A site built from the outer faces of helices poses a mixed chemical problem. Small alanines and a few larger nonpolar side chains lie among glutamates and an arginine, so a binder has to cover hydrocarbon surface while accommodating charges that are costly to strip of water. Here the target is dihydroneopterin aldolase from Oceanospirillales, and the binder is a nanobody (VHH). All structures and binding outcomes below come from prediction, with nothing measured.

Target sequence: MTPGHDSRDRIVIRNLQVPTLIGVYDFEREALQTLRMDLTLYTDIRAAGRSDDLADTLNYAAIAEAVVAFGAEARYELLEAFAEALCAELLVRFTADRLDMVLYKDGCIPGARGAELHLTRHRGGQADDRTEN

Starting nanobody: EVQLQASGGGLVQAGGSLRLSCAASGSGFSAASMAWYRQSPGKERELVAKSGFTSTEYADSVKGRFTISNDAAKNTVDLQMNSLKPEDTAVYYCNARIVSLRGLEFIYTDVWGQGTQVTVSS

A model of the two together, with the target as the first chain:
Amino acid sequence: MTPGHDSRDRIVIRNLQVPTLIGVYDFEREALQTLRMDLTLYTDIRAAGRSDDLADTLNYAAIAEAVVAFGAEARYELLEAFAEALCAELLVRFTADRLDMVLYKDGCIPGARGAELHLTRHRGGQADDRTEN
Amino acid sequence: EVQLQASGGGLVQAGGSLRLSCAASGSGFSAASMAWYRQSPGKERELVAKSGFTSTEYADSVKGRFTISNDAAKNTVDLQMNSLKPEDTAVYYCNARIVSLRGLEFIYTDVWGQGTQVTVSS
């Protein structure tokens, strides 16, 4: 519960490109693919709005760096597993109350633009110390 | 700029315990992994334990005795060292591996802390 906070304040990072190992097919295990994502991080922006101080805001450059670092180490087969693990890590590292993620895997379905996954996770709702679900 | 500060070293009797702590300073810091390495006189620096996003790794010589723990919110990594042996005597170094993109190619940068001495007497 966040008394006095406008729950609609948020920072959006759009079209973040992340090379990673993703997919189940042999050719997918042998070369990186680039996922795209939109991240929405709900956070109170009032302090930064008053101070004009970078220290008072959610550091979206650091978030983008964390996403890239995660992708460099990840070897998931399923988009769902990648997304679950990444959301859990971001909510541990950053002070956002809620994270919405849209994850795009372009070109993975003949005749379609691709597949996309939408999820929402809240701080404090994740499993302690790991993402087993 | 990111700097790492290691602490917690000291002198301890064989069988004892120590806890090392490494704190990163600098805003916007995000690492792919944080790790502890050690170096004994006349030997090369070797990995002791590494905590990455997807896995934790230990040197065979410390498995079951040492535990690495990572607090990503505080940008700290600790090494709990139990059942210490004289052969664990070394300077221990904290490391962070930072990854970035140039285009879509990963670029890795290692940041090292100053060492902290651990001495285990028989």

Residues are numbered sequentially along each chain, with no antibody scheme applied. Each mutant is made from and compared with the baseline, the best design so far.

## L101K

L101K, in CDR3, is predicted to diminish binding sharply. The binder's Leu101 rests against target Pro19 and Val68, whereas the lysine mutant has no reliable pose. A charge probably sits poorly between these nonpolar partners.

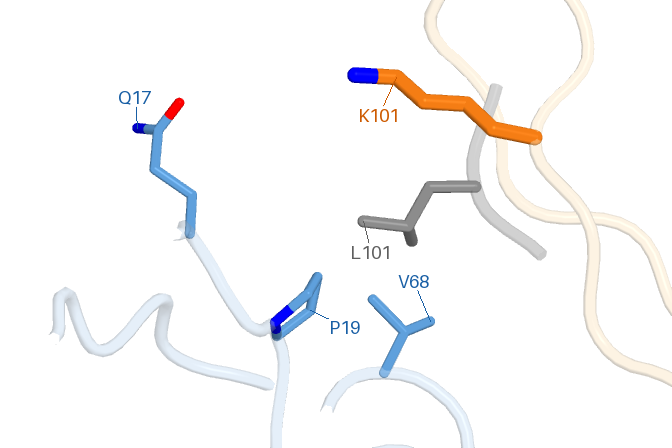
L101K laid onto the earlier pose near target Pro19 and Val68, with the old side chain gray, the new one orange and target residues blue. In every panel, a dashed line is a polar contact in that particular model; some don't hold up in repeat predictions, and the text doesn't count them.

## F53W

F53W, in CDR2, leaves predicted binding about the same. Tryptophan keeps phenylalanine's contacts with target Ala69, Phe70, Glu89 and Arg93, and adds Ala66 and a backbone hydrogen bond to Glu73. The extra contact brings no clear benefit, so the starting design remains the baseline.

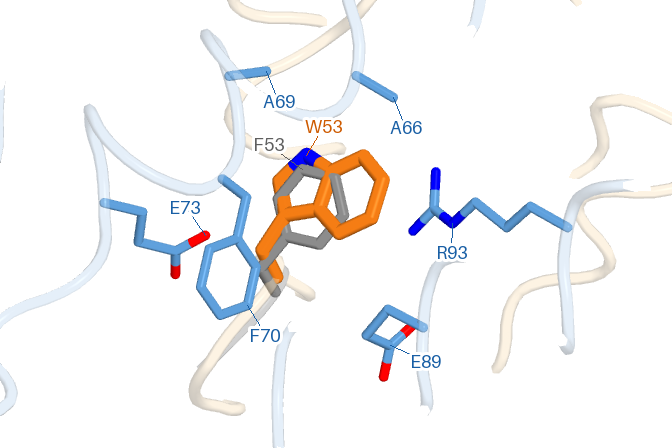
F53W among target Ala66, Ala69, Phe70, Glu73, Glu89 and Arg93.

## T54K/Y108V

Together, T54K/Y108V greatly diminish predicted binding. In the baseline, CDR2's Thr54 lies against target Tyr76, and CDR3's Tyr108 grazes target Ala72 and Glu73. The mutant cannot be placed with confidence, and neither mutation can be blamed separately.

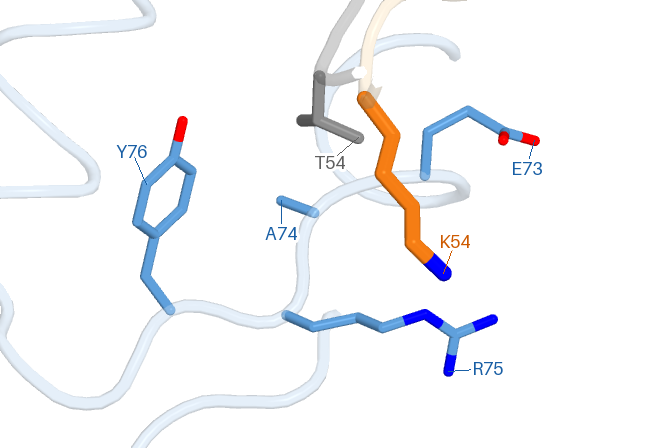
T54K laid onto the earlier pose, beside target Glu73, Ala74, Arg75 and Tyr76.

## F53W/R97F

F53W/R97F is predicted to boost binding and becomes the baseline. Trp53 meets target Ala66, Phe70, Glu89 and Arg93. In CDR3, Arg97 has no consistent partner, and its replacement only brushes target Ala72. The pose shifts: binder Val99 gains target Val68, and binder Leu101 gains contact and a backbone hydrogen bond with target Glu65, while some CDR1 and framework contacts lapse.

Since F53W alone is neutral, R97F appears to make the difference, at least alongside Trp53. It may act through the position of the loop, as its own contact explains little.

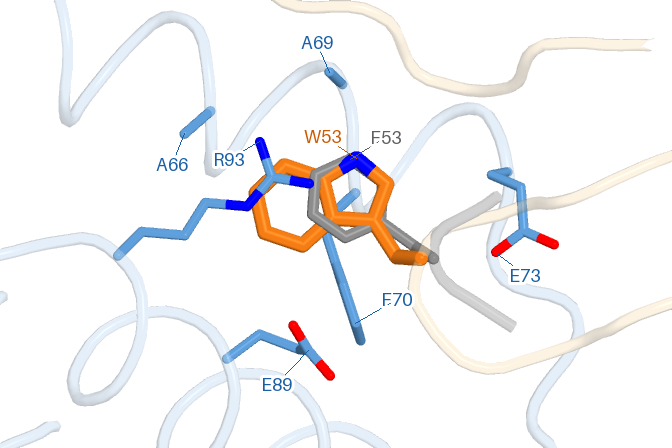
F53W in the double mutant, with target Ala66, Phe70, Glu89 and Arg93.

## T54F/S100L

Predicted binding is much diminished by T54F/S100L. The binder's Thr54 now hydrogen-bonds to target Tyr76 and touches Glu89, while CDR3's Ser100 skims target Glu65. No dependable pose survives the mutations. Bulky nonpolar groups may suit these polar neighbours badly, though their separate effects are unknown.

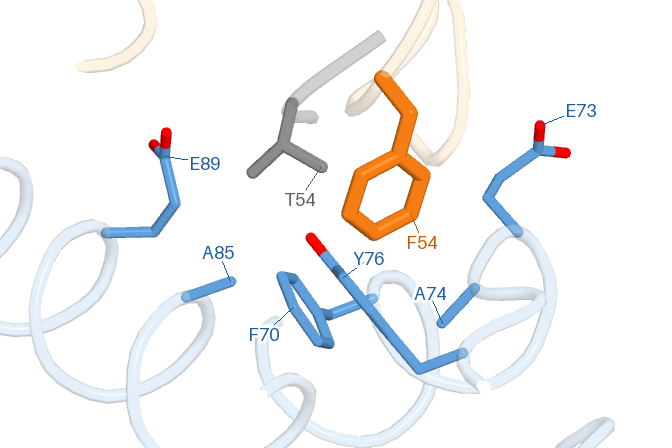
T54F near target Phe70, Tyr76, Ala85 and Glu89.

## S30A

S30A, in CDR1, boosts predicted binding and is carried forward. Serine contacts target Glu65, and alanine sits against both Glu65 and Ala66. Dropping the hydroxyl plausibly lets this position settle onto the helix without burying a polar group.

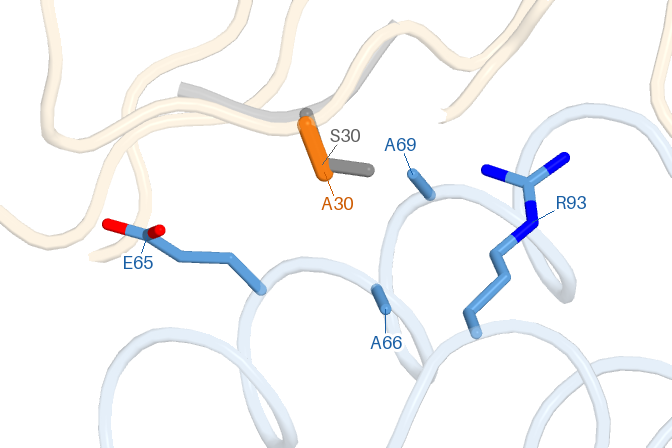
S30A beside target Glu65, Ala66, Ala69 and Arg93.

## A30R

A30R is expected to diminish binding severely. The fit of Ala30 against target Glu65 and Ala66 gives way to an uncertain pose. Arginine could in principle pair with the glutamate, but there seems to be too little room for it.

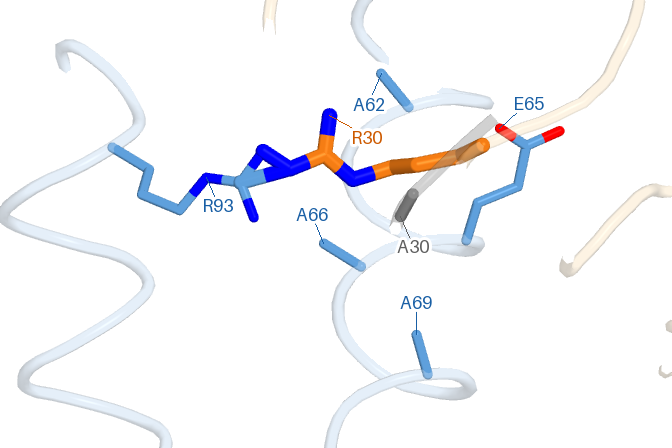
A30R with target Ala62, Glu65, Ala66, Ala69 and Arg93.

## F29R

With F29R, in CDR1, predicted binding diminishes steeply. Phe29 makes a backbone hydrogen bond to target Glu65, whereas arginine lies against that residue and forms a salt bridge. Binder Lys50 also gains a salt bridge, to target Glu73. However, binder Ala30 loses target Glu65, and binder Trp53 and Thr54 lose their backbone hydrogen bonds to target Glu73. The new ion pairs apparently fail to repay that disturbance.

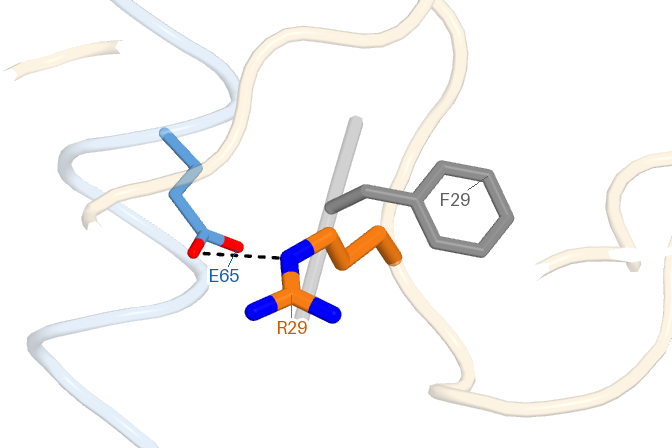
F29R next to target Glu65.

## G52R/F106V

G52R/F106V makes little difference to predicted binding and is not kept. In CDR2, Arg52 turns glycine's glancing contact with target Glu73 into a salt bridge, but approaches the like charge of target Arg75, and the loop's backbone hydrogen bonds to Glu73 disappear. In CDR3, Phe106 covers target Leu16, Ala64, Glu65 and Val68, while valine scarcely reaches Val68. Gains and losses may cancel, but neither mutation is tested alone.

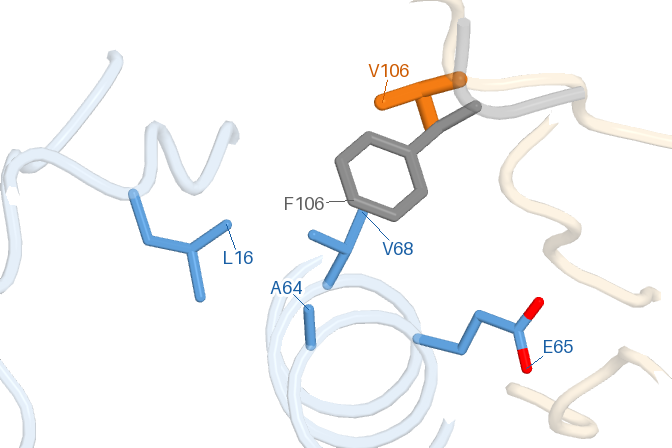
F106V with target Leu16, Ala64, Glu65 and Val68.

## S55T

Predicted binding is essentially unchanged by S55T, and the baseline stands. This CDR2 position exchanges a hydrogen bond to target Glu73 for contact with target Arg75, seemingly an even trade.

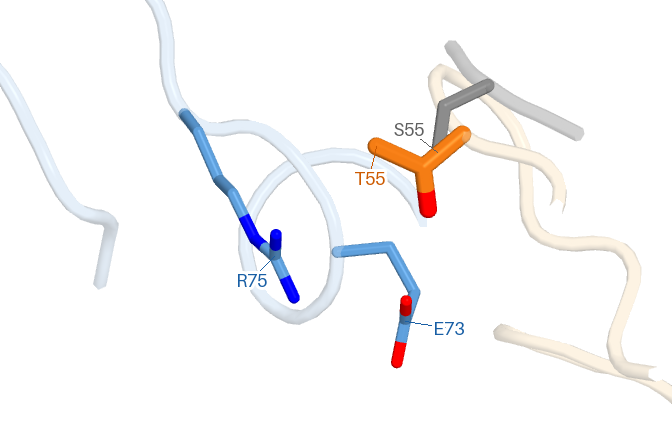
S55T near target Glu73 and Arg75.

## S55G/V99I

S55G/V99I is predicted to diminish binding greatly. The binder's Ser55 hydrogen-bonds to target Glu73, its Val99 rests on target Val68 and Ala69, and the mutant yields no trustworthy pose. The missing hydroxyl, a looser CDR2 or crowding by isoleucine could each contribute.

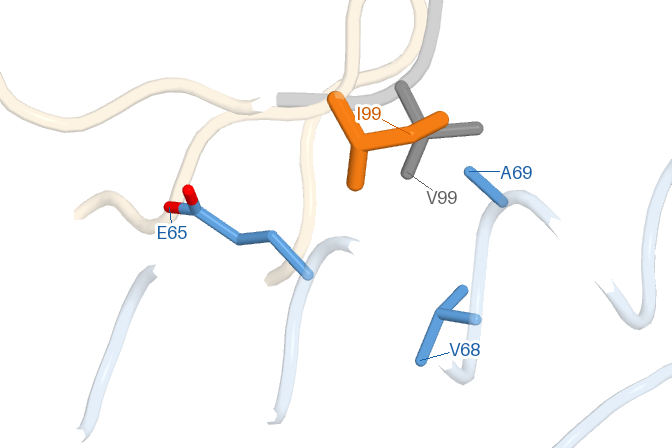
V99I beside target Glu65, Val68 and Ala69.

## T54R

A boost in binding is predicted for T54R, which joins the baseline. Threonine touches target Phe70 and Tyr76 and hydrogen-bonds to Glu73. Arginine instead extends along target Ala85 and Glu89, forming a salt bridge with the latter. Target Glu73 changes partners, losing hydrogen bonds from binder Trp53 and Ser55 but gaining one from Ser33 and a salt bridge from Lys50.

The likely advantage is that both glutamates now have a countercharge. Lysine at position 54 fared badly, but with Y108V and in an earlier pose, so whether charge alone suffices is unresolved.

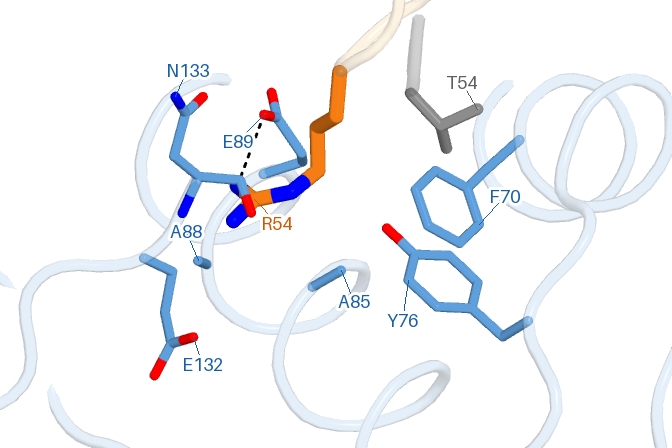
T54R with target Phe70, Tyr76, Ala85, Ala88 and Glu89.

## V99K

V99K strongly diminishes predicted binding. Valine lies on the nonpolar side chains of target Val68 and Ala69, and with lysine the binder's placement becomes uncertain. Burying a long, charged side chain there is the probable cost.

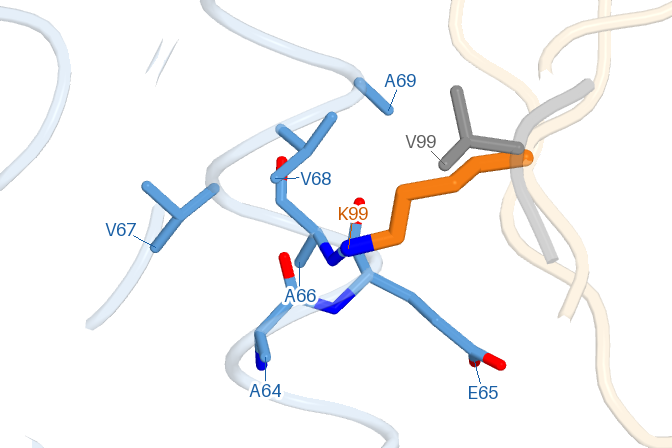
V99K laid onto the earlier pose, near target Glu65, Val68 and Ala69.

## F29P

F29P is predicted to diminish binding. Proline makes fuller contact with target Glu65 than phenylalanine now does, but binder Ala30 loses its own contact with that glutamate. The same loss accompanies F29R, suggesting that Phe29 helps to position its neighbour.

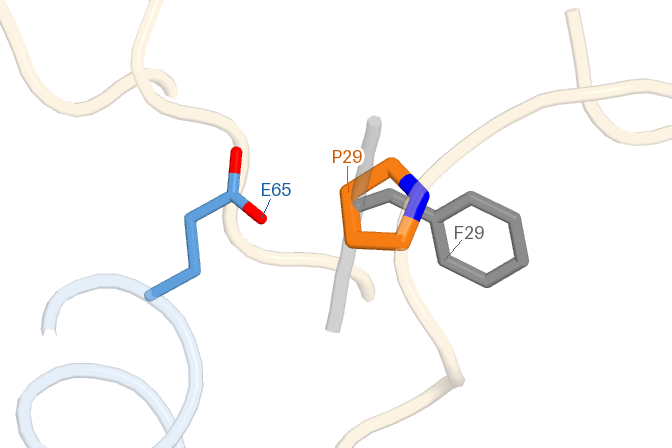
F29P next to target Glu65.

## G28P

Modelled binding diminishes with G28P. This CDR1 glycine only grazes target Glu65, and proline has no lasting contact. So small a change explains little, although proline may restrict a backbone shape that glycine allows.

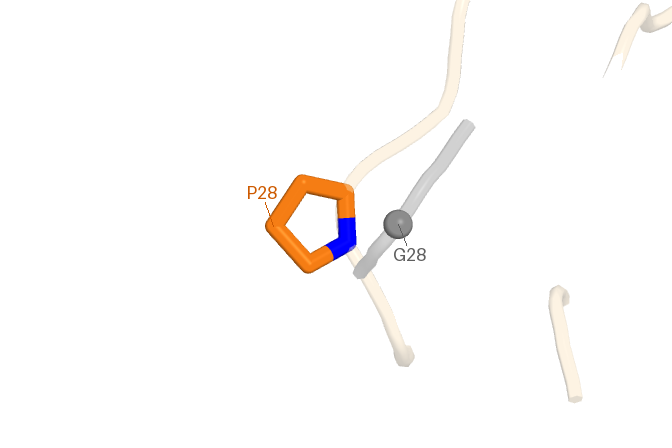
G28P with the old binder laid onto the new pose and no target residue close enough to draw.

## L101F

L101F is expected to diminish binding. Both side chains contact target Ala61 and Glu65, and the backbone hydrogen bond to Glu65 persists. The contacts do not account for the result; a flat ring may simply fit less well than branched leucine.

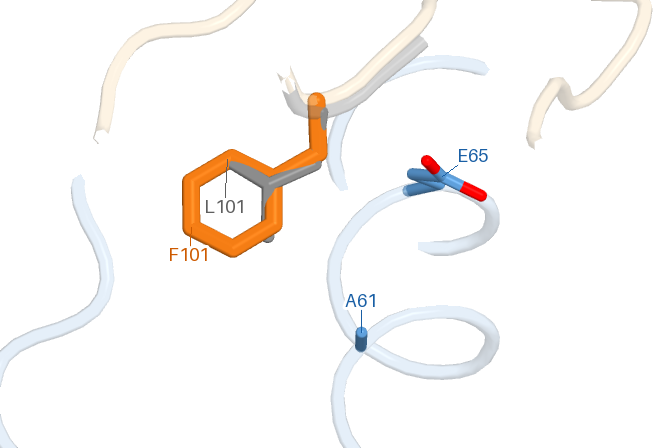
L101F beside target Ala61 and Glu65.

## L101Y/F106L

The pair L101Y/F106L diminishes predicted binding by a wide margin. Tyr101 still touches target Glu65 but loses the backbone hydrogen bond and the contact with Ala61. Leu106 retains only target Val68, giving up Leu16, Ala64 and Glu65. The thinner CDR3 interface is a likely cause, with each mutation's share unknown.

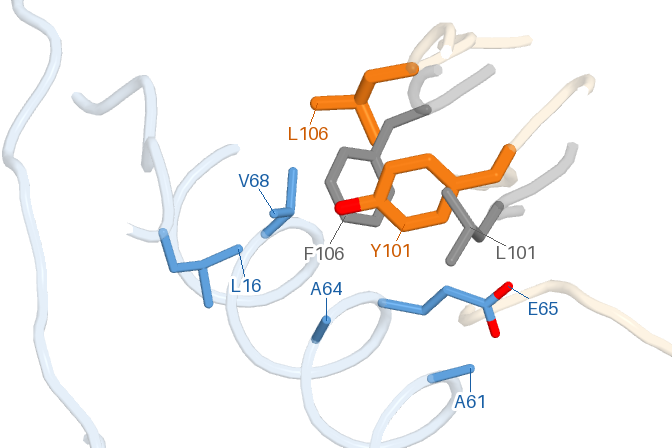
L101Y/F106L with target Leu16, Ala61, Ala64, Glu65 and Val68.

## R54V

R54V is predicted to diminish binding. Valine sits against target Phe70, Glu73 and Tyr76, much as threonine did, and cannot replace arginine's salt bridge to Glu89. The hydrogen bond to target Glu73 passes from binder Ser33 back to Ser55. This supports the inference that arginine's reach and charge are useful together.

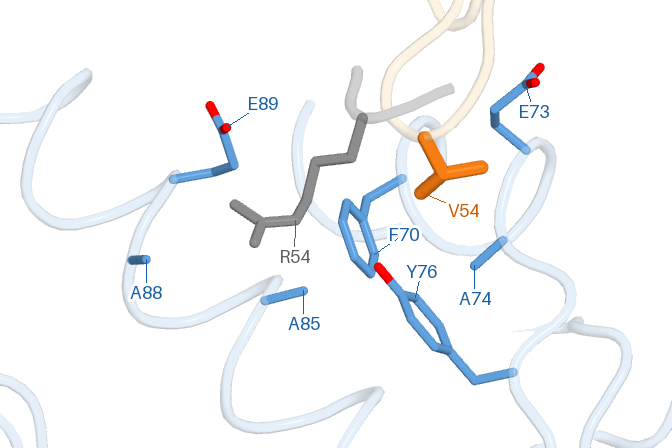
R54V among target Phe70, Glu73, Tyr76, Ala85 and Glu89.

## The resulting design

The best design overall carries S30A/F53W/T54R/R97F. Together these mutations are predicted to boost binding greatly over the start, and the interface is modelled with confidence.

Final nanobody: EVQLQASGGGLVQAGGSLRLSCAASGSGFAAASMAWYRQSPGKERELVAKSGWRSTEYADSVKGRFTISNDAAKNTVDLQMNSLKPEDTAVYYCNAFIVSLRGLEFIYTDVWGQGTQVTVSS

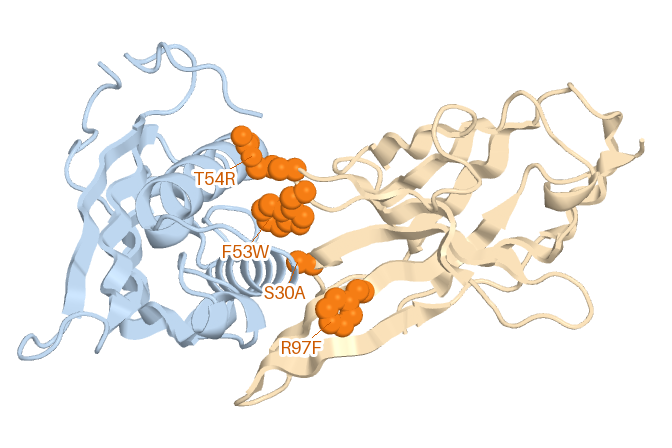
The final complex, with the target pale blue, the binder pale orange and side chains that differ from the start as orange spheres.

## What this target wants

The predictions favor a nonpolar CDR3 over the target helix that runs through Ala61, Val68, Ala69 and Ala72. The binder's Val99, Leu101, Phe106 and Tyr108 supply that cover, with a backbone hydrogen bond from Leu101 to target Glu65. Phenylalanine is preferred to arginine at binder position 97, at least with Trp53, despite little direct contact.

In CDR1, they favor a small Ala30 against the helix, with Gly28 and Phe29 retained. In CDR2, they favor an aromatic residue at 53 against target Phe70 and Arg93, and arginine at 54 to reach target Glu89. Binder Ser33 and Lys50 provide polar partners for target Glu73.

The predictions argue against long positive side chains at binder positions 29, 30, 99 and 101, proline at 28 or 29, and an aromatic ring at 101. Acidic as this site is, an added salt bridge does not guarantee better predicted binding, and it has to be weighed against the contacts it displaces.